The target is bacterial small ribosomal subunit protein uS15.

Target sequence: MPITKEEKQNYVEQFGKDANDSGAPEVQVAILTHRIRELTNHVKDHKKDHHTRRGLVQLVSKRKKMLKYIMRTNAESYVNLVKELSIRG

Starting nanobody, numbered sequentially rather than by an antibody scheme: EVQLVESGGGLVQAGGSLRLFCAASGFTIDLLRMAWLRQAPGKRREWVATISSSGDAYYADSVKDRFTISRDNAKNTVSLQMNSLKPEDTAIYFCARQLNYYGGYAPPNFKYWGQGTQVTVSS

Computed backbone of the complex, before any changes:
Amino acid sequence: MPITKEEKQNYVEQFGKDANDSGAPEVQVAILTHRIRELTNHVKDHKKDHHTRRGLVQLVSKRKKMLKYIMRTNAESYVNLVKELSIRG
Amino acid sequence: EVQLVESGGGLVQAGGSLRLFCAASGFTIDLLRMAWLRQAPGKRREWVATISSSGDAYYADSVKDRFTISRDNAKNTVSLQMNSLKPEDTAIYFCARQLNYYGGYAPPNFKYWGQGTQVTVSS
Repeated sequence: MPITKEEKQNYVEQFGKDANDSGAPEVQVAILTHRIRELTNHVKDHKKDHHTRRGLVQLVSKRKKMLKYIMRTNAESYVNLVKELSIRG
Repeated sequence: EVQLVESGGGLVQAGGSLRLFCAASGFTIDLLRMAWLRQAPGKRREWVATISSSGDAYYADSVKDRFTISRDNAKNTVSLQMNSLKPEDTAIYFCARQLNYYGGYAPPNFKYWGQGTQVTVSS
């Protein structure tokens, strides 16, 4: 299912500084992780969907770049975030 | 419509066990911290347990080693296994979403309160 406004707001509240911190890199990583998990589940059932697999690779790459930024700017946040979201280091 | 519905409460003798369930609708719990809190008669709601999206569990000292929080993201549910129950565990138990994962465990850091399920432990 596509991510909803309510789900995005939940991620802002949980991973941002406050309920209005929608631009936080930690929030963007959470949103990307939601989308990555959704597409990963889709690909398990539709292995020949090469367009979705390409999109998944692009999302994973984008999340990796965001995580590198967080690691450079706030290493404690990086450690907590990857643990919280179960992102393999 | 966002909703959390608790179930599984009842009357149990001291030393007994009970399993509570929380069903979420209107949102996915997948990446969110979920929690149980409780309110004994005449007391404020107090935090009982939290489970992170990765499955790490945190407990109030009063229930540590007796209660186990778990989640089933596929069913969009949270459960609380309560063992070695004491009369002091008598309360209405609430499922909730934790707002900020840096935040403390005071009730204002929780949202989407259900109606609760009564647990009564007799001596």

All structures and binding effects here are computed predictions, not measurements.

## Candidate 1

Carrying p.Arg33His, the binder is predicted to bind less well than the starting design, which remains the incumbent. In CDR1, histidine keeps the backbone hydrogen bond and packing with target Gln14 but loses arginine's salt bridge and packing with target Glu84. Binder Leu99 and Tyr101 also lose backbone bonds to target Gln14. A short, mostly neutral ring seems a poor replacement for a long cation here.

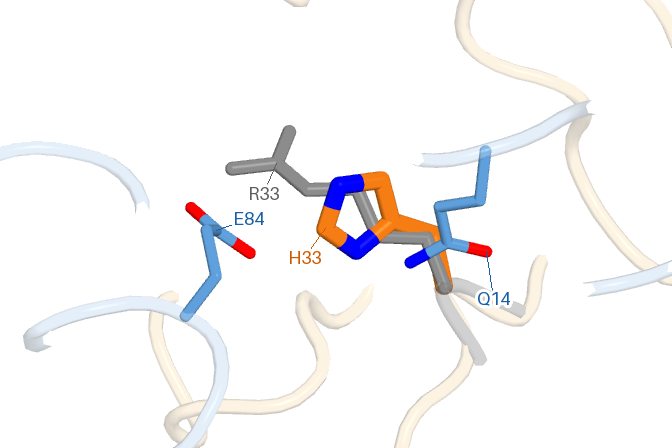
Substitution p.Arg33His beside target Gln14 and Glu84, with the old side chain gray, the new one orange and target residues blue. Each close-up shows one of several predicted models, with close polar atoms joined by dashes; some don't hold up in repeat predictions, and the text doesn't count them.

## Candidate 2

The short version for p.Leu31Trp: far worse predicted binding. This CDR1 leucine nestles against target Tyr11, Thr33, His34, Arg37 and Leu85. With tryptophan, no reliable binding arrangement emerges, suggesting that the pocket cannot accommodate the bulky indole. Leucine stays.

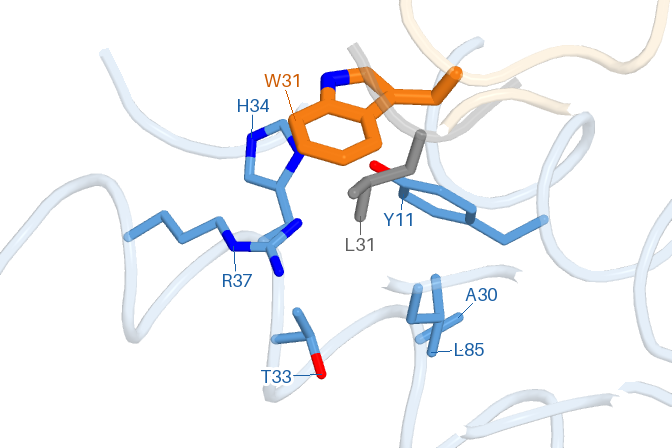
Substitution p.Leu31Trp among target Tyr11, Thr33, His34, Arg37 and Leu85.

## Candidate 3

The p.Tyr101Lys variant shows better predicted binding and becomes the incumbent. In CDR3, tyrosine lies against target Gln14, Phe15, Asn80 and Glu84, whereas lysine only hydrogen-bonds to target Asn80. The sparser contacts do not explain the gain, though a positive charge may suit the surroundings of target Glu84.

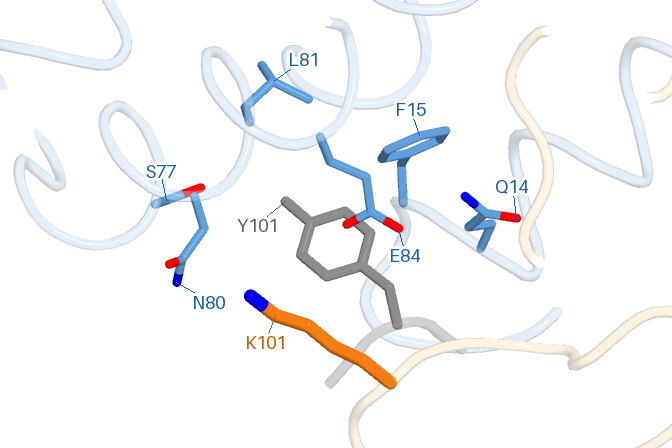
Substitution p.Tyr101Lys near target Gln14, Phe15, Asn80 and Glu84.

## Candidate 4

For p.Arg33His/p.Arg97Gln, the computed verdict is destabilizing for binding. Binder Arg33 and CDR3 Arg97 give up salt bridges to target Glu84 and Glu13, respectively. Histidine instead hydrogen-bonds to target Glu84, and glutamine to the backbone of target Asn10. These neutral bonds apparently fail to compensate, and the pair is dropped. Glutamine's share is unclear, since the histidine is already unfavorable alone.

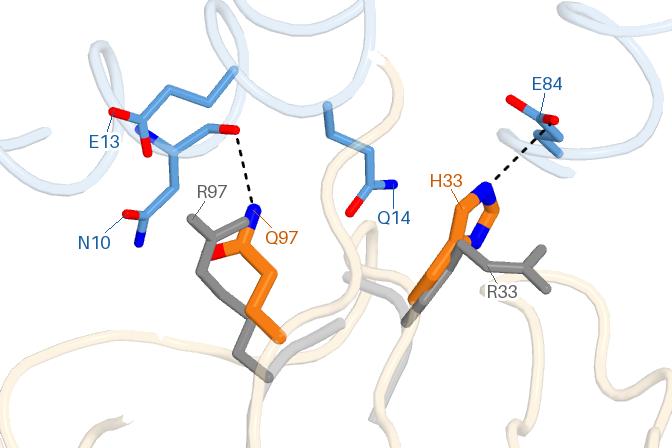
Substitutions p.Arg33His/p.Arg97Gln with target Asn10, Glu13, Gln14 and Glu84.

## Candidate 5

With p.Ser52Tyr/p.Ser54Asn, predicted binding improves on the incumbent, and both substitutions carry forward. Neither CDR2 serine engages the target firmly. Both replacements rest against target Glu84, and binder Asn54 hydrogen-bonds to the backbone of target Lys83. Longer side chains plausibly close a gap, though neither can be credited alone. The gain comes despite binder Lys101 losing its bond to target Asn80.

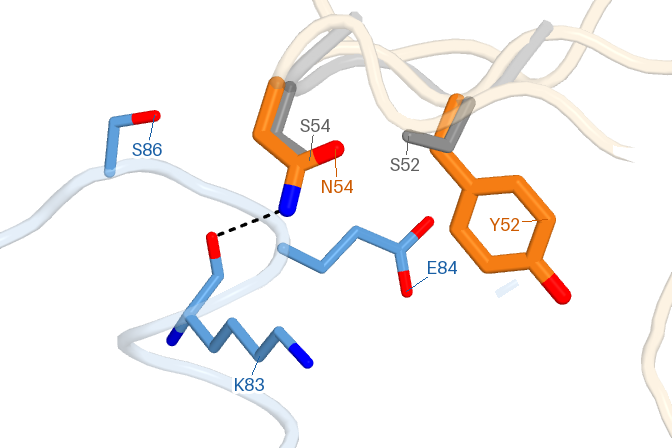
Substitutions p.Ser52Tyr/p.Ser54Asn beside target Lys83, Glu84 and Ser86.

## Candidate 6

Carrying p.Ser53Trp, the binder is impaired in modelled binding, so the incumbent stands. This CDR2 position trades a hydrogen bond to the backbone of target Glu84 for packing against target Arg37 and Leu85. Binder Leu31 loses touch with target Arg37, and binder Thr28 its backbone bond to target Glu7. The indole may gain its contacts by crowding CDR1.

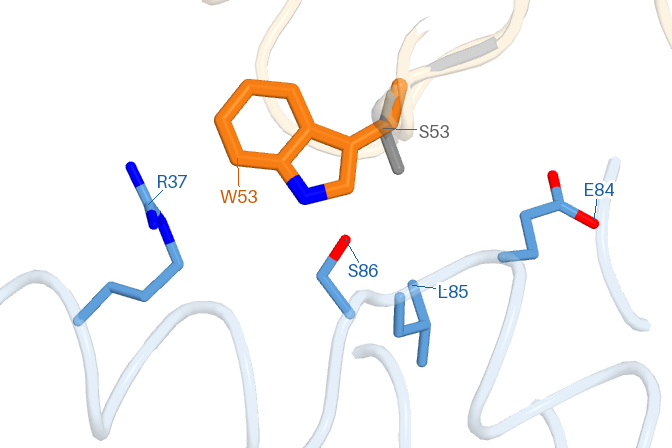
Substitution p.Ser53Trp near target Arg37, Glu84, Leu85 and Ser86.

## Candidate 7

In brief, p.Thr28Tyr/p.Tyr102Leu is predicted to bind worse and is set aside. In CDR1, Thr28 makes a backbone hydrogen bond to target Glu7, while tyrosine merely grazes target Glu7 and His34. In CDR3, Tyr102 only brushes target Gly16 and Lys17, and leucine finds no lasting partner. The lost CDR1 bond is a plausible cause, but it is not isolated.

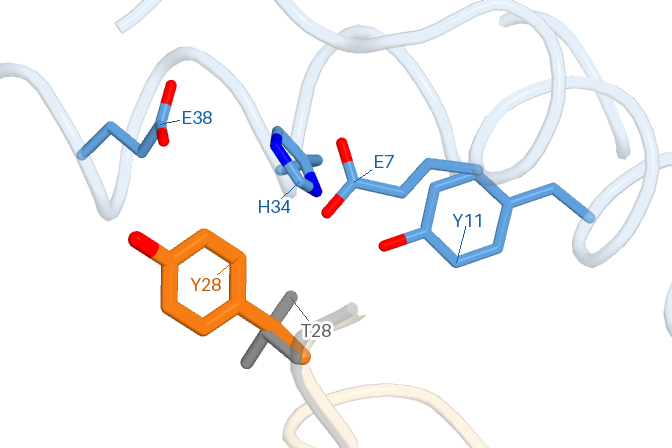
Substitution p.Thr28Tyr with target Glu7, Tyr11, His34 and Glu38.

## Candidate 8

The p.Asn54Ser/p.Lys101Tyr variant shows much poorer predicted binding, and neither reversion is kept. Serine gives up asparagine's bond to the target Lys83 backbone and its packing against target Glu84. Binder Lys101 hardly reaches target Asn80 in the incumbent, but the returning tyrosine recovers none of its original contacts. Restoring a residue need not restore its interactions once other positions have changed.

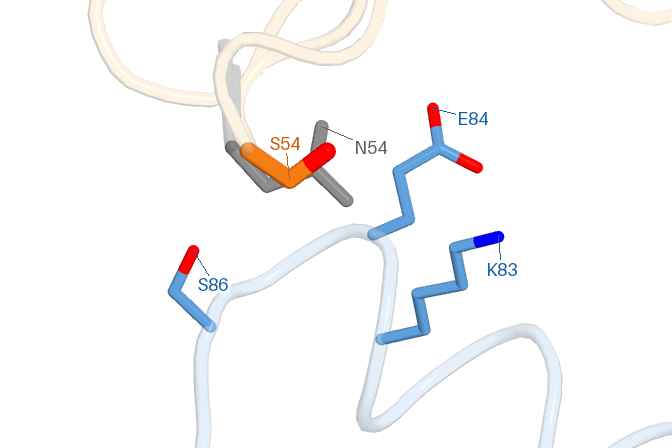
Substitution p.Asn54Ser beside target Lys83, Glu84 and Ser86.

## Candidate 9

The change p.Thr28Ile/p.Arg33His is computed to destabilize binding and is discarded. Isoleucine keeps the backbone bond to target Glu7 and adds packing against target His34. Histidine hydrogen-bonds to target Gln14 but again forfeits the salt bridge to target Glu84. Binder Lys101 takes up that acid as binder Tyr52 loses contact with it, an exchange that appears insufficient.

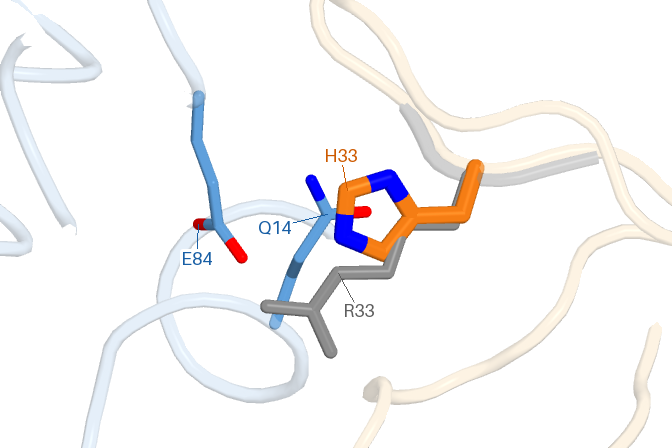
Substitution p.Arg33His with target Gln14 and Glu84.

## Candidate 10

With p.Tyr52Asn/p.Arg97Tyr, predicted binding deteriorates sharply, and the incumbent holds. Binder Asn52 cannot sustain the ring's contact with target Glu84. Binder Tyr97 hydrogen-bonds to target Gln14 and the target Asn10 backbone, but lacks arginine's salt bridge to target Glu13. CDR2 and CDR3 change together, so the cost cannot be apportioned.

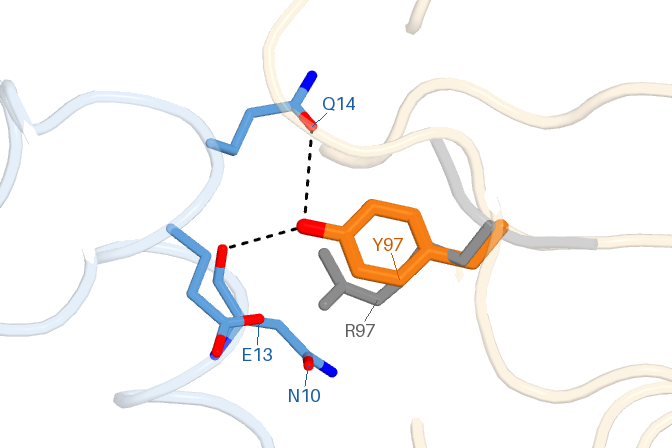
Substitution p.Arg97Tyr near target Asn10, Glu13 and Gln14.

## Candidate 11

Carrying p.Leu32Ser/p.Asn100Ala, the binder is predicted to be severely impaired, and the pair is rejected. In the incumbent, CDR1 Leu32 leans on target Tyr11, while CDR3 Asn100 bonds to the target Glu13 backbone and touches target Gln14. The smaller replacements make only glancing contact. The binder shifts, breaking its Arg33 backbone bond to target Gln14 and its Arg97 salt bridge to target Glu13. One or both original side chains probably help seat the loops.

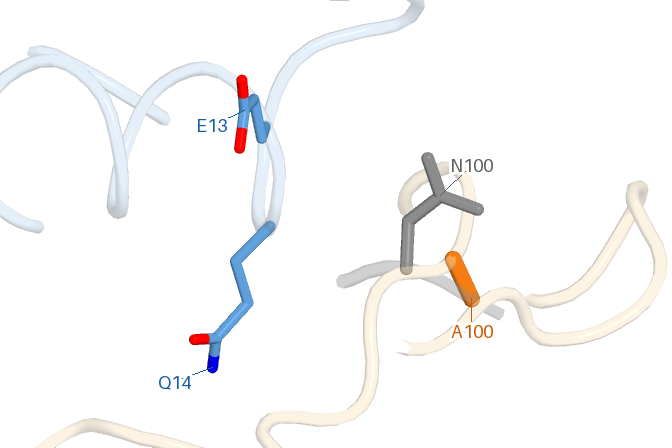
Substitution p.Asn100Ala beside target Glu13 and Gln14.

## Candidate 12

The short version for p.Asp30Glu/p.Arg97His: better expected binding, and a new incumbent. In CDR1, glutamate preserves the salt bridge to target Arg37. Histidine drops the bridge to target Glu13 and the hydrogen bond to target Asn10, but still packs against the latter and bonds to target Gln14. Binder Thr28 gains a bond to target Glu7, and binder Asn100 gains bonds to the backbones of target Glu13 and Lys17. The pair may work by letting neighboring residues settle better.

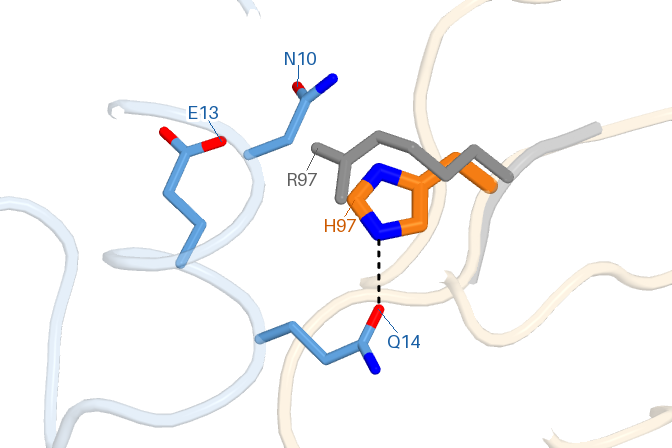
Substitution p.Arg97His with target Asn10, Glu13 and Gln14.

## Candidate 13

The p.Tyr112Val variant shows essentially unchanged predicted binding, so the incumbent remains. This CDR3 tyrosine packs and hydrogen-bonds with target Glu6 and Asn10, whereas valine holds neither. The contacts do not explain this tolerance; perhaps those bonds are worth little more than bonds to water.

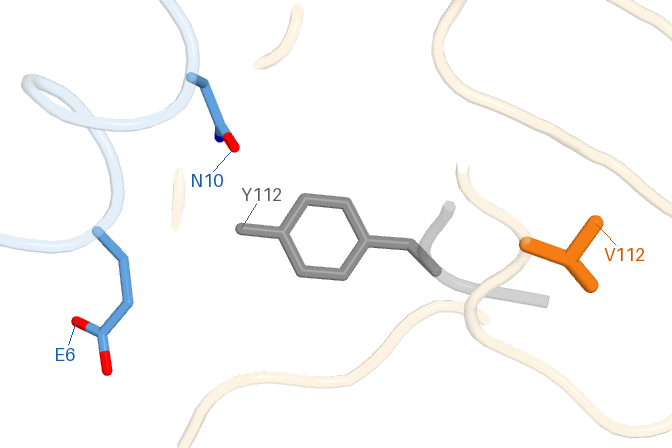
Substitution p.Tyr112Val near target Glu6 and Asn10.

## Candidate 14

For p.Phe27Asp/p.Leu31Lys, the predicted verdict is strongly destabilizing for binding, and neither substitution survives. No dependable complex emerges. CDR1 Phe27 only skims target Glu7 and Asn10, though it may support its own loop. Binder Leu31 occupies the pocket lined by target Tyr11, Thr33, His34 and Leu85, where burying a charge is probably costly.

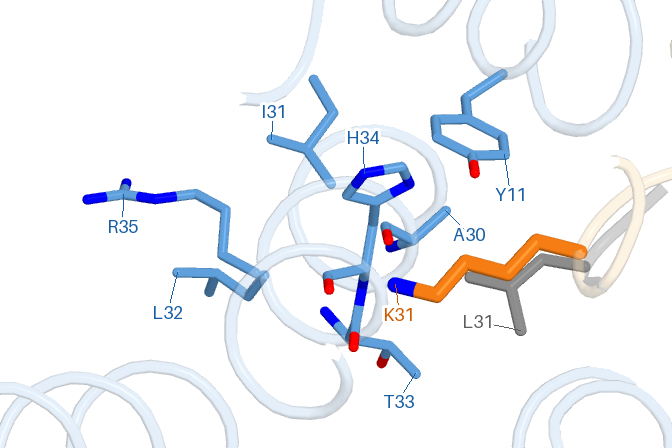
Substitution p.Leu31Lys, laid onto the incumbent's pose, near target Tyr11, Ala30, Thr33 and His34.

## Candidate 15

With p.Tyr52Trp, modelled binding deteriorates relative to the incumbent, and tyrosine stays. Both CDR2 rings lie against target Glu84, so the larger one adds no partner. Binder Asn100 loses its bond to the target Lys17 backbone, but the local contacts offer no clear explanation.

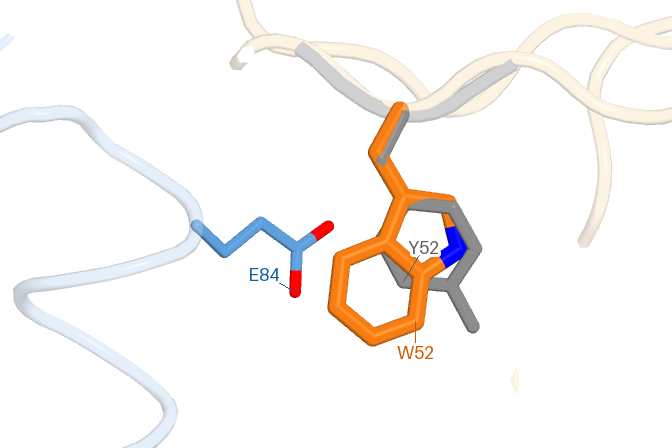
Substitution p.Tyr52Trp beside target Glu84.

## Candidate 16

Carrying p.Tyr102Thr, the binder is about unchanged in expected binding, and the incumbent is retained. Tyrosine scarcely meets target Lys17, and threonine makes no persistent contact. This CDR3 side chain appears to contribute little to the interface.

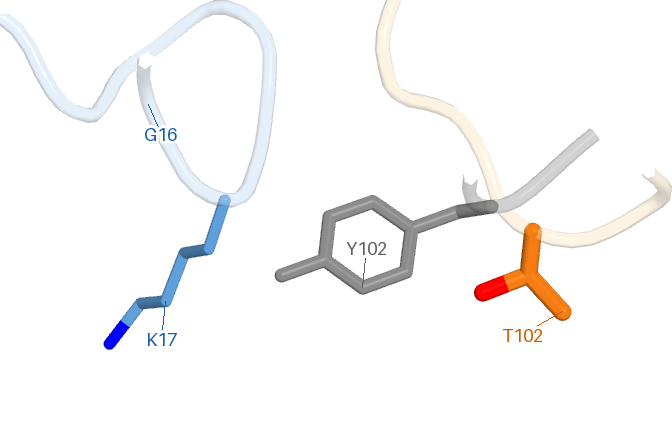
Substitution p.Tyr102Thr near target Gly16 and Lys17.

## Candidate 17

In brief, p.Phe27Tyr/p.Leu32His is predicted to bind far worse and is not adopted. Binder Tyr27 gains packing against target Glu7. Binder His32 retains leucine's contacts with target Asn10 and Tyr11 and adds a hydrogen bond to target Gln14. However, binder Thr28 loses its bonds to target Glu7, and framework Val2 leaves target Glu6. The local gains may come at the expense of CDR1's overall fit.

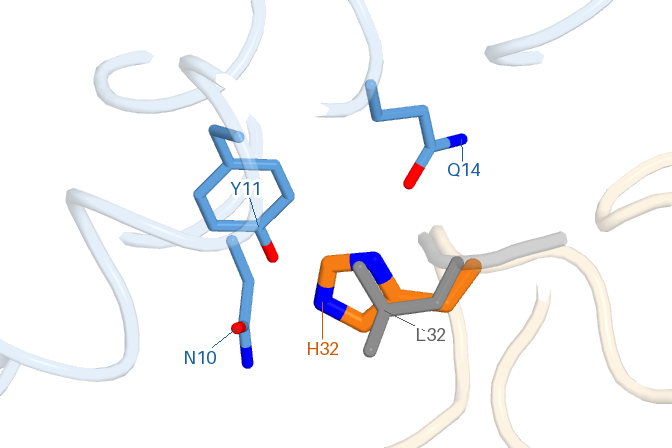
Substitution p.Leu32His with target Asn10, Tyr11 and Gln14.

## Candidate 18

The p.Leu31Glu/p.His97Tyr variant shows much poorer computed binding and is dropped. The binder cannot be placed reliably, so its new contacts are unknown. Glutamate replaces the leucine that sits against target Tyr11 and Leu85, and tyrosine replaces the histidine engaging target Asn10 and Gln14. A pocket that disfavors charge would fit this result, although tyrosine may contribute too.

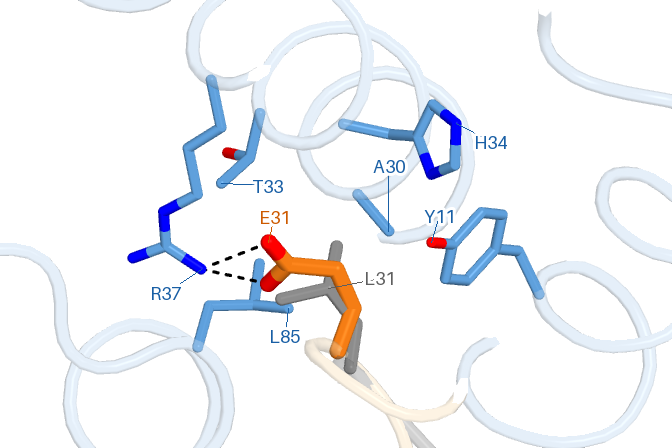
Substitution p.Leu31Glu among target Tyr11, Thr33, His34, Arg37 and Leu85.

## Candidate 19

For p.Glu30Asp/p.Tyr52Asp, the computed verdict is strongly destabilizing for binding, leaving the incumbent in place. Binder Asp30 still pairs with target Arg37, but binder Asp52 puts a negative charge beside target Glu84 in place of ring packing. Binder His97 also loses target Asn10 and Gln14, and binder Thr28 a bond to target Glu7. Repulsion is a likely contributor, though its effect is not isolated.

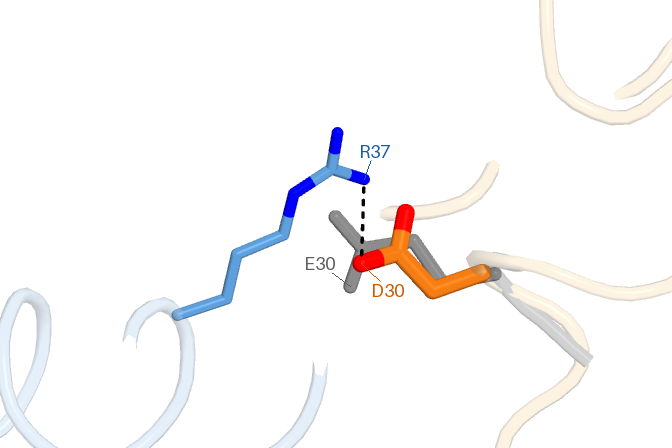
Substitution p.Glu30Asp beside target Arg37.

## The resulting design

The best design is candidate 12, which carries p.Asp30Glu/p.Ser52Tyr/p.Ser54Asn/p.Arg97His/p.Tyr101Lys. It is predicted to bind far better than the start, with a confidently modelled interface.

Final sequence: EVQLVESGGGLVQAGGSLRLFCAASGFTIELLRMAWLRQAPGKRREWVATIYSNGDAYYADSVKDRFTISRDNAKNTVSLQMNSLKPEDTAIYFCAHQLNKYGGYAPPNFKYWGQGTQVTVSS

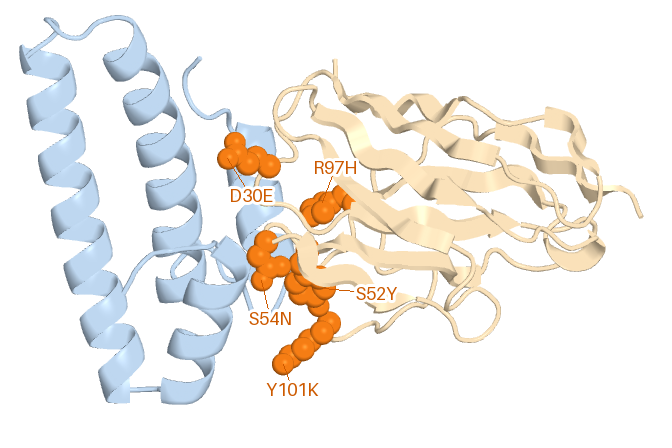
The final complex, with the target pale blue, the binder pale orange and side chains that differ from the start as orange spheres.

## What the predictions favor

In CDR1, the predictions favor leucine at binder position 31, against target Tyr11, Thr33, His34 and Leu85. Every candidate with a bulky or charged residue there loses a reliable pose, although only tryptophan is tested alone. Around it they favor an acid at 30 for target Arg37, arginine at 33 for target Glu84 and, on evidence from paired substitutions, binder Thr28 and Leu32.

In CDR2, they favor tyrosine at 52 against target Glu84, with serine at 53 and asparagine at 54 as compact polar neighbors. Tryptophan at 52 or 53 lowers predicted binding, and an acid facing target Glu84 looks best avoided.

In CDR3, they favor His97 in combination with binder Glu30, Asn100 bonding to the target backbone, and lysine over tyrosine at 101. Binder positions 102 and 112 tolerate threonine and valine, respectively. Across the interface, an added contact alone does not ensure better predicted binding, and the predictions disfavor gaining one by disturbing the seating of CDR1.